The starting design is a nanobody that lies against a helix and the neighbouring loops of a DUF5678 domain-containing protein from candidate division TA06 bacterium. All structures and effects on binding described here come from computational prediction, not measurement.

Target: MAKPTTTKIPGALLDELTAASIDDPKWLAENYSALVRRYPDQFVAVFNKKVVGSHRDISELMRLVDRRLPRVSKLVSTEYLTSKKATVIL

Starting nanobody: EVQLVESGGGLVRAGGSLRLSCAASLRTSGYDIIVMGWFRQDPGKEREFVAAIRWNSGYTSYPDSVKGRFTISKDNARNAVYLQMNNLKPEDTAVYYCAVLAFSDLGSPPEVYWGQGTQVTVSS

The predicted pose of the binder on its target:
């Protein structure tokens, strides 16, 4: 029916869309051990505190994220999850 | 498809309170709500931002005109938001619209969905 276009998203909601990604790097750091158990030795992409893709190759991960999250793929946080114990100690 | 059901509007004297409700009906489990919120509109004016809540974090946002008087909250199980409006003033009189920004399962960009609006009237 009368559906608003995506070009008519109010600025306040666009700000919230961007803000939804702000804490993702901290969330990644806080959840690193759990994530490496599920996705060992690969890259993950996170948006809005959710894993939205994983792949061993960063270029392939970004292609997958571009398909999954059109328009917001630049907002994802990516991290390589190593199973090597010496590299995860901070 | 997202459908929004709003309720709770009405007539109240200045200084009074109202609580608005909005529930989102999601047809599929693949919709990812990013933010829900409230806007209001006076006749002849553009919609004005009133409140938003980021779905996953719970962080809330308000303009100065309502800060301290309005509180947005959510119920994850019902995909619902509520707007508690306290110490209402005549200038709060408007049609209030619920809004949802969400991804769909169809691989589309995020879209905004609007409710039909509910009238809030604050008399002197």

Numbering runs sequentially along each chain, without an antibody scheme. The nanobody's I34, V35, L101 and framework F39 cover a hydrophobic strip formed by target I9, P10, L13 and L17. Its R54 and S61 engage target E16, D32 pairs with target K50, and F103 rests on target F47 and L69. Every substitution is made in the nanobody, on the best design so far, called the parent.

The first candidate combines R54V and N56F in CDR2. R54 forms a salt bridge with target E16 and a hydrogen bond to the A19 backbone, while N56 bonds to the target's N48 backbone. Predicted affinity decreases sharply, and no reliable pose emerges. Neither new side chain can hydrogen bond, which may leave those polar partners unsatisfied.

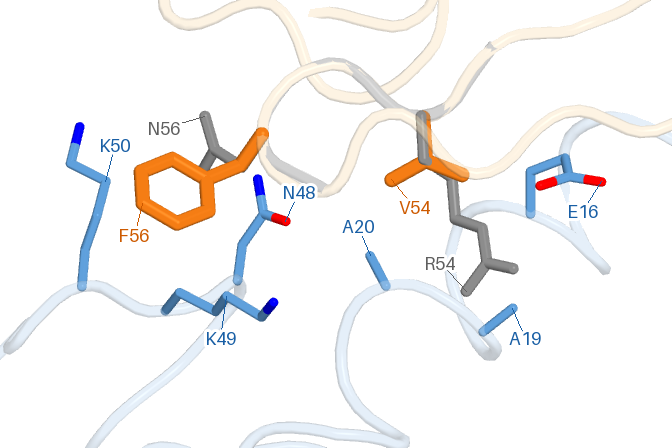
R54V and N56F laid onto the parent's pose near target E16, A19 and N48, with old side chains gray, new ones orange and target residues blue. Each close-up shows one of several predicted models, with close polar atoms joined by dashes; only those that persist from model to model count as bonds in the text.

V35T alters a residue lying against target L13 and E16, and P109A one that grazes target P70. Predicted affinity decreases, with the binding mode uncertain. A hydroxyl may suit the surface of L13 poorly, or the loop may miss proline's stiffness.

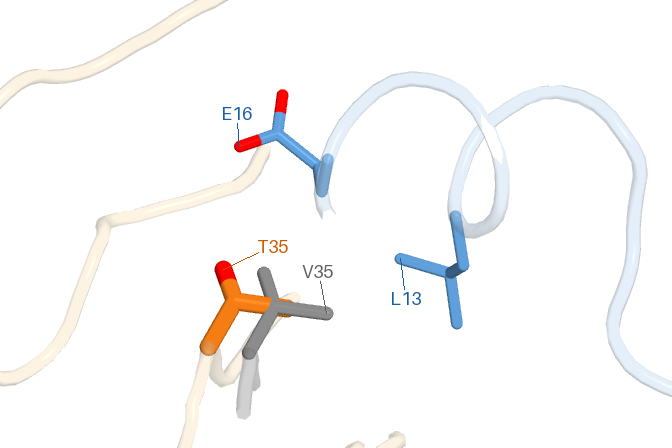
V35T beside target L13 and E16.

R54S again replaces the arginine paired with target E16, while F103W enlarges the ring on target F47 and L69. Predicted affinity is essentially unchanged, so the parent stays. S54 only brushes target E16 and A20, and W103 keeps L69. The salt bridge seems dispensable, unless tryptophan offsets its loss.

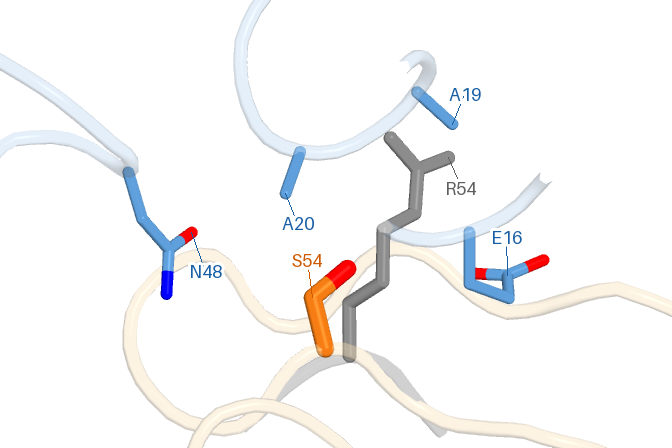
R54S with target E16, A19 and A20.

Next come I34F, G58D and P110L. I34 touches target L17, G58 has no lasting contact, and P110 skims target I9 and P70 to V72. Predicted affinity increases, and this becomes the parent. F34 adds target F47, N48 and K50, while D58 stays uninvolved. L110 meets target I9 and L69 and forms a backbone hydrogen bond with R68, plausibly using the amide hydrogen that proline lacks. Better filling at 34 and 110 is the likely explanation, though their shares cannot be separated.

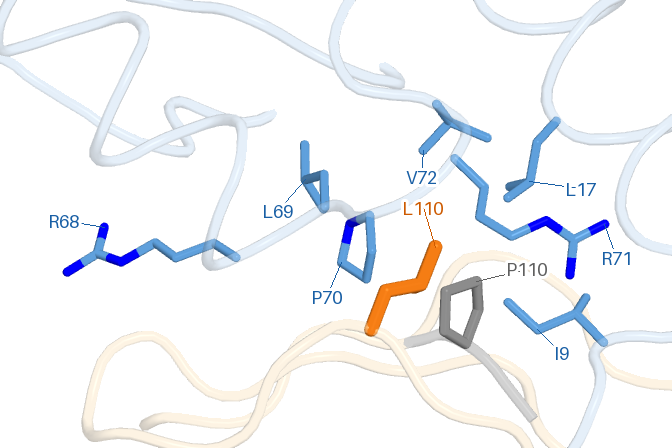
P110L among target I9, R68 and L69.

R54V, N56W and L101W replace the partners of target E16, the N48 backbone and the I9, L13 and L17 strip, respectively. A large decrease in predicted affinity follows, without a credible pose. Tryptophan may crowd the strip while CDR2 loses its polar links.

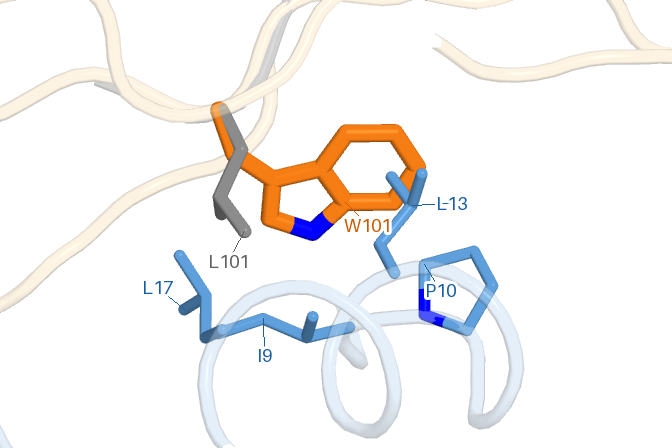
L101W laid onto the parent's pose by target I9, L13 and L17.

In CDR3, D105Y changes a residue with a backbone hydrogen bond to target R68, and V112R one resting on target I9 and P10. Predicted affinity decreases steeply, and the complex is poorly defined. Putting a charge on that nonpolar patch could be costly, as could removing an acid near R68.

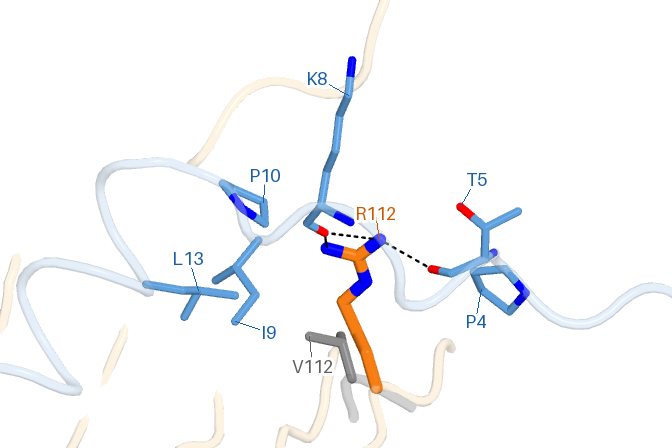
V112R near target I9 and P10.

G107L fills out a position with no steady contact, and L110P reverts the leucine that holds target I9, L69 and the R68 backbone. The result is a large decrease in predicted affinity and no dependable pose. Proline cannot donate the backbone hydrogen bond, and the loop may also need glycine's flexibility.

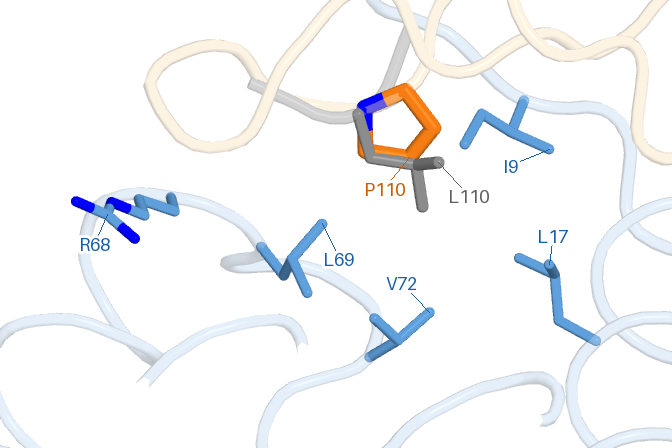
L110P with target I9, R68 and L69.

F34Q, R54Y and L101Y change the ring against target L17 and F47, the salt bridge to target E16 and the leucine on the hydrophobic strip. Predicted affinity decreases greatly, leaving the placement unresolved. Polar groups at two hydrophobic sites are a plausible cause.

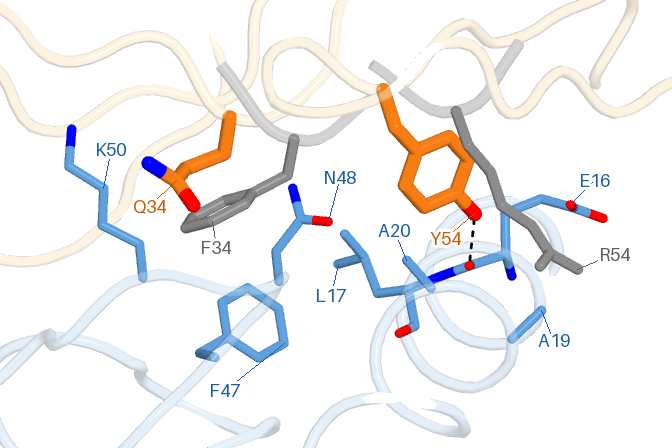
R54Y and F34Q around target E16, L17 and F47.

L101Y returns with F103H, replacing side chains on the strip and on target V52 and R68. Again predicted affinity decreases heavily, with no trustworthy pose. Tyrosine may be too bulky and histidine too polar.

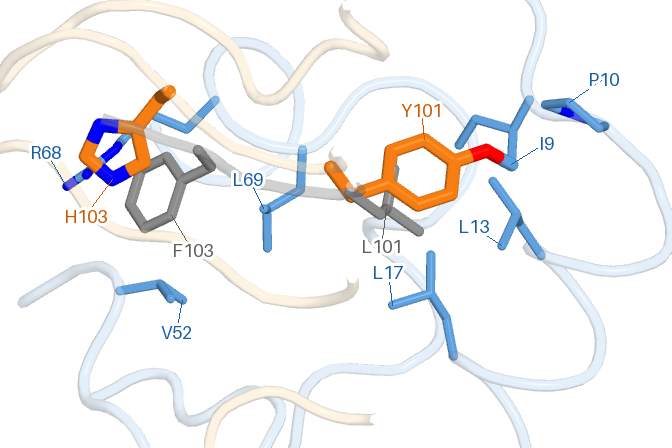
L101Y and F103H near target L13, V52 and R68.

F34L, F103G and L110P cut back the residues covering target F47, V52 and L69. Predicted affinity decreases drastically and the nanobody finds no settled position, probably because so much hydrophobic contact is removed at once.

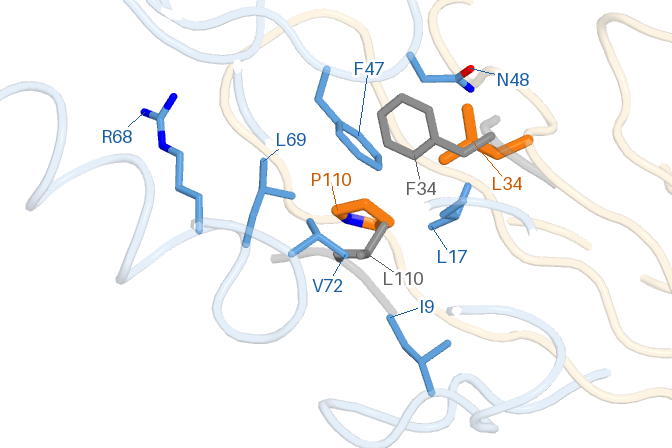
F34L and L110P with target F47, R68 and L69.

A52Q lengthens a residue that scarcely reaches target L13 and E16, and L101V shortens the leucine on target I9, L13 and L17. Predicted affinity increases substantially, giving a new parent. Q52 hydrogen bonds to target E16, V101 retains I9 and L13, and the nanobody's S108 gains a backbone hydrogen bond to target R68. Valine may let CDR3 seat better, though the glutamine could also contribute.

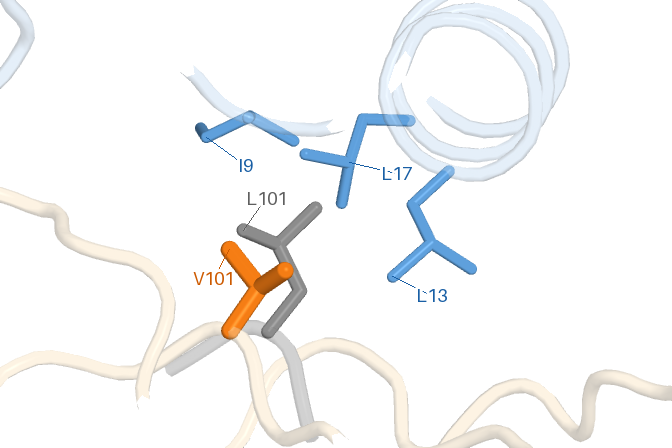
L101V against target I9, L13 and L17.

Q52A and R54S then replace two partners of target E16, one hydrogen bonded and one salt bridged. Predicted affinity increases, and both are carried forward. A52 lies against E16, S54 bonds to it through both side chain and backbone, and the nanobody's Y59 gains target A19. Small residues seem to let CDR2 approach the helix closely. Since R54S was neutral alongside F103W earlier, its value may depend on context.

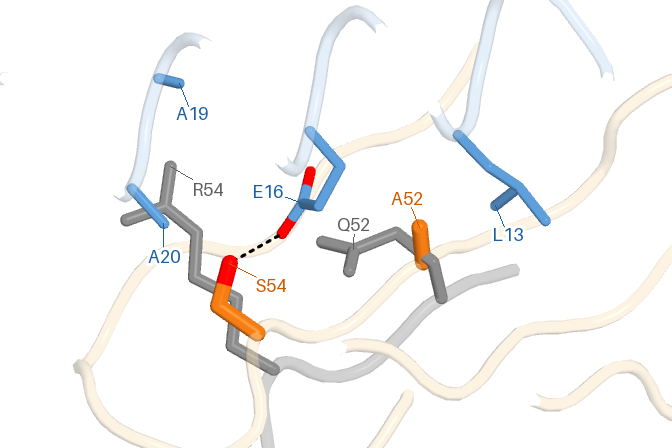
R54S and Q52A around target E16.

S54G removes a hydroxyl bonded to target E16, S57A trims a residue grazing target A20 and K49, and V112F enlarges one on target T7, I9 and P10. There is a large decrease in predicted affinity. G54 keeps only the backbone bond, A57 remains marginal, and F112 trades T7 for L13. The lost hydrogen bond or the added bulk could be responsible.

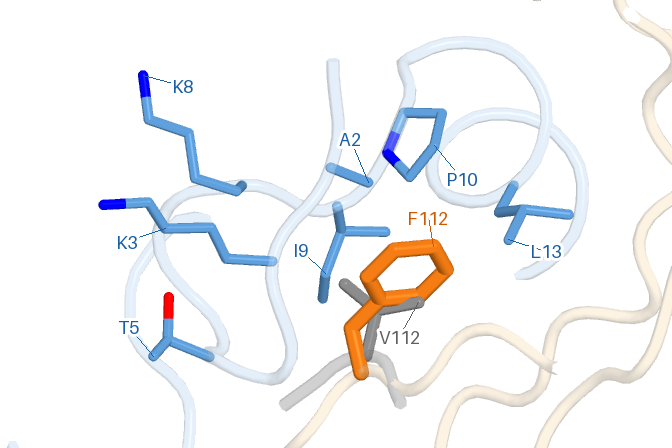
V112F beside target I9, P10 and L13.

F34L shrinks the ring on target F47, N48, K50 and V52, while L110G strips the side chain from target I9 and L69. Predicted affinity decreases strongly. L34 keeps only F47, G110 disengages, and the nanobody's S108 and P109 lose target R68. Leucine 110 may therefore help hold the surrounding loop in place.

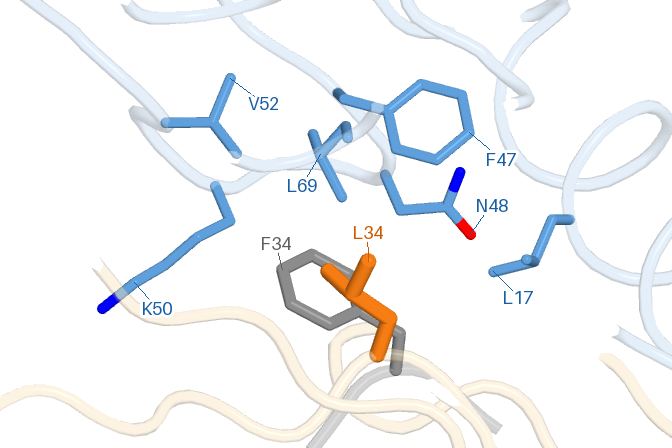
F34L near target F47, K50 and V52.

D32E lengthens the acid paired with target K50, and N56D charges the residue that touches K50 and bonds to the target's N48 backbone. Predicted affinity holds about level, and the parent is retained. E32 still touches K50, but the salt bridge passes to D56, which loses the N48 bond. The gains and losses appear to cancel.

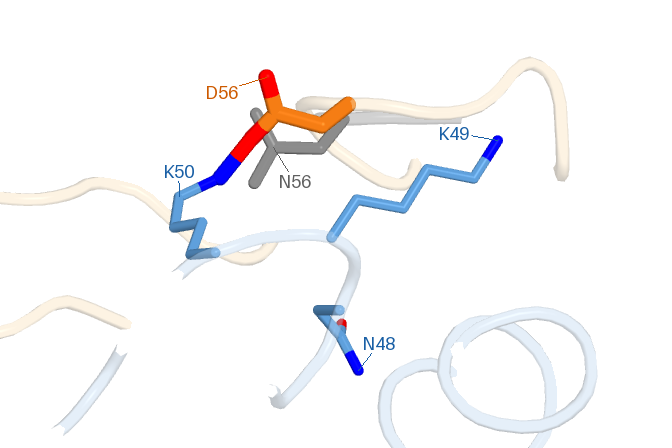
N56D with target N48, K49 and K50.

N56T, Y59F and F103Q alter contacts with target N48 and K50, with E16 and A19, and with V52, R68 and L69, respectively. Predicted affinity decreases. T56 preserves the N48 bond and F59 keeps its neighbours, but Q103 hardly reaches R68. The nanobody's D105 and S108 also lose their bonds to target R68, and S54 its side-chain bond to target E16. The missing ring at 103 is the likeliest cause.

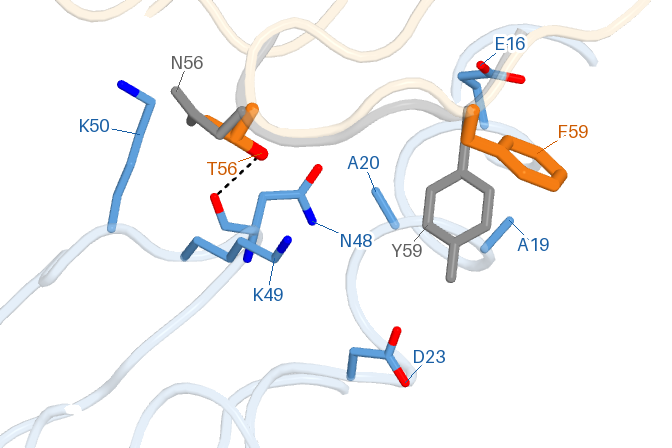
N56T and Y59F near target E16, A19 and N48.

S54R and Y59H change residues on target E16, and L110A shortens the contact with target I9 and L69. Here too predicted affinity decreases. R54 regains its salt bridge and H59 hydrogen bonds to E16, but A110 merely skims target T7, and other contacts shift. The new polar links apparently cannot make up for the lost hydrophobic contact and R68 backbone bond.

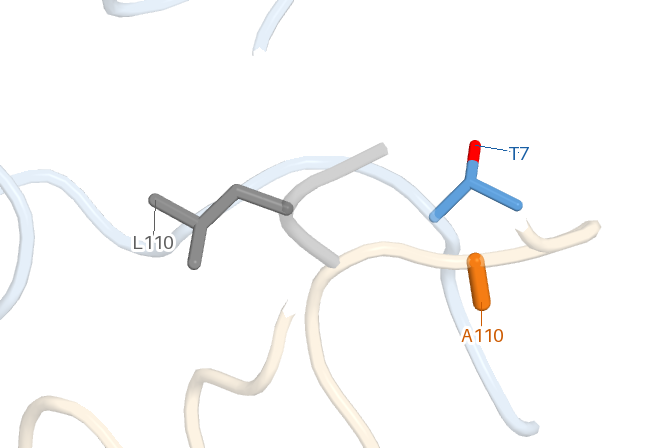
L110A near target T7, with the parent laid onto the new pose.

N56G removes the side chain at target N48 and K50, and Y113W changes a residue with no consistent contact. Predicted affinity decreases by a wide margin. G56 only brushes target K49, W113 remains uninvolved, and D105 loses its bond to target R68. Losing the N48 bond may matter, but that was tolerated with D56, so the contacts do not fully explain the drop.

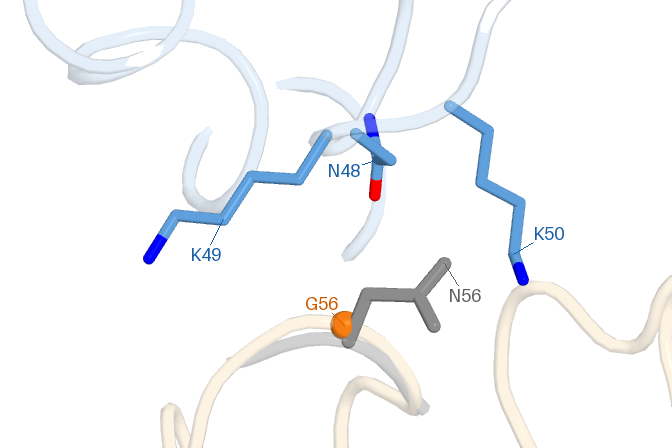
N56G beside target N48, K49 and K50.

A102L enlarges a residue without a steady partner, and F103G deletes the ring on target V52, R68 and L69. Predicted affinity decreases markedly. Neither new residue engages the target, and the nanobody's P109 loses target R68, suggesting that a neighbouring leucine cannot stand in for the ring.

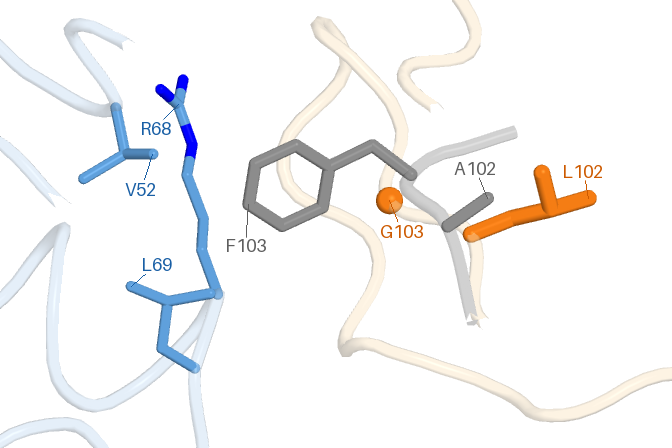
F103G and A102L with target V52, R68 and L69.

The best design overall is the parent produced by Q52A and R54S. It differs from the start by I34F, R54S, G58D, L101V and P110L, with a large increase in predicted affinity and a confidently modelled interface.

Final nanobody: EVQLVESGGGLVRAGGSLRLSCAASLRTSGYDIFVMGWFRQDPGKEREFVAAISWNSDYTSYPDSVKGRFTISKDNARNAVYLQMNNLKPEDTAVYYCAVVAFSDLGSPLEVYWGQGTQVTVSS

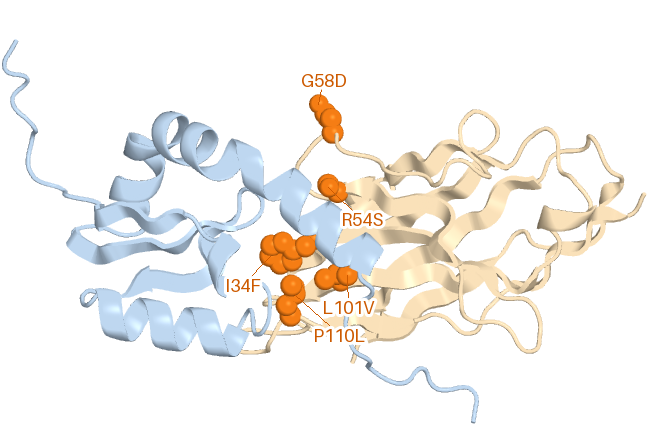
The final complex, with the target pale blue, the nanobody pale orange and side chains that differ from the start as orange spheres.

The predictions favor a binder that covers this target's hydrophobic surface with well-sized side chains. Compact V35, V101 and V112 suit the target's I9 to L17 stretch, supported by framework F39 and W114. Aromatic rings at 34 and 103 cover target F47, V52 and L69, while L110 spans target I9 and L69 and joins D105 and S108 in backbone hydrogen bonding to target R68.

Around target E16, they favor small A52 and the hydroxyls of S54 and S61. Near target N48 and K50, they favor a short polar residue at 56 and an acid at 32 or 56. Because substitutions came in groups, the cautions are inferences: avoid aromatics at 101, bulk or charge at 112, smaller or polar residues at 34 and 103, proline or very small residues at 110, and glycine or strongly hydrophobic side chains at 54 and 56.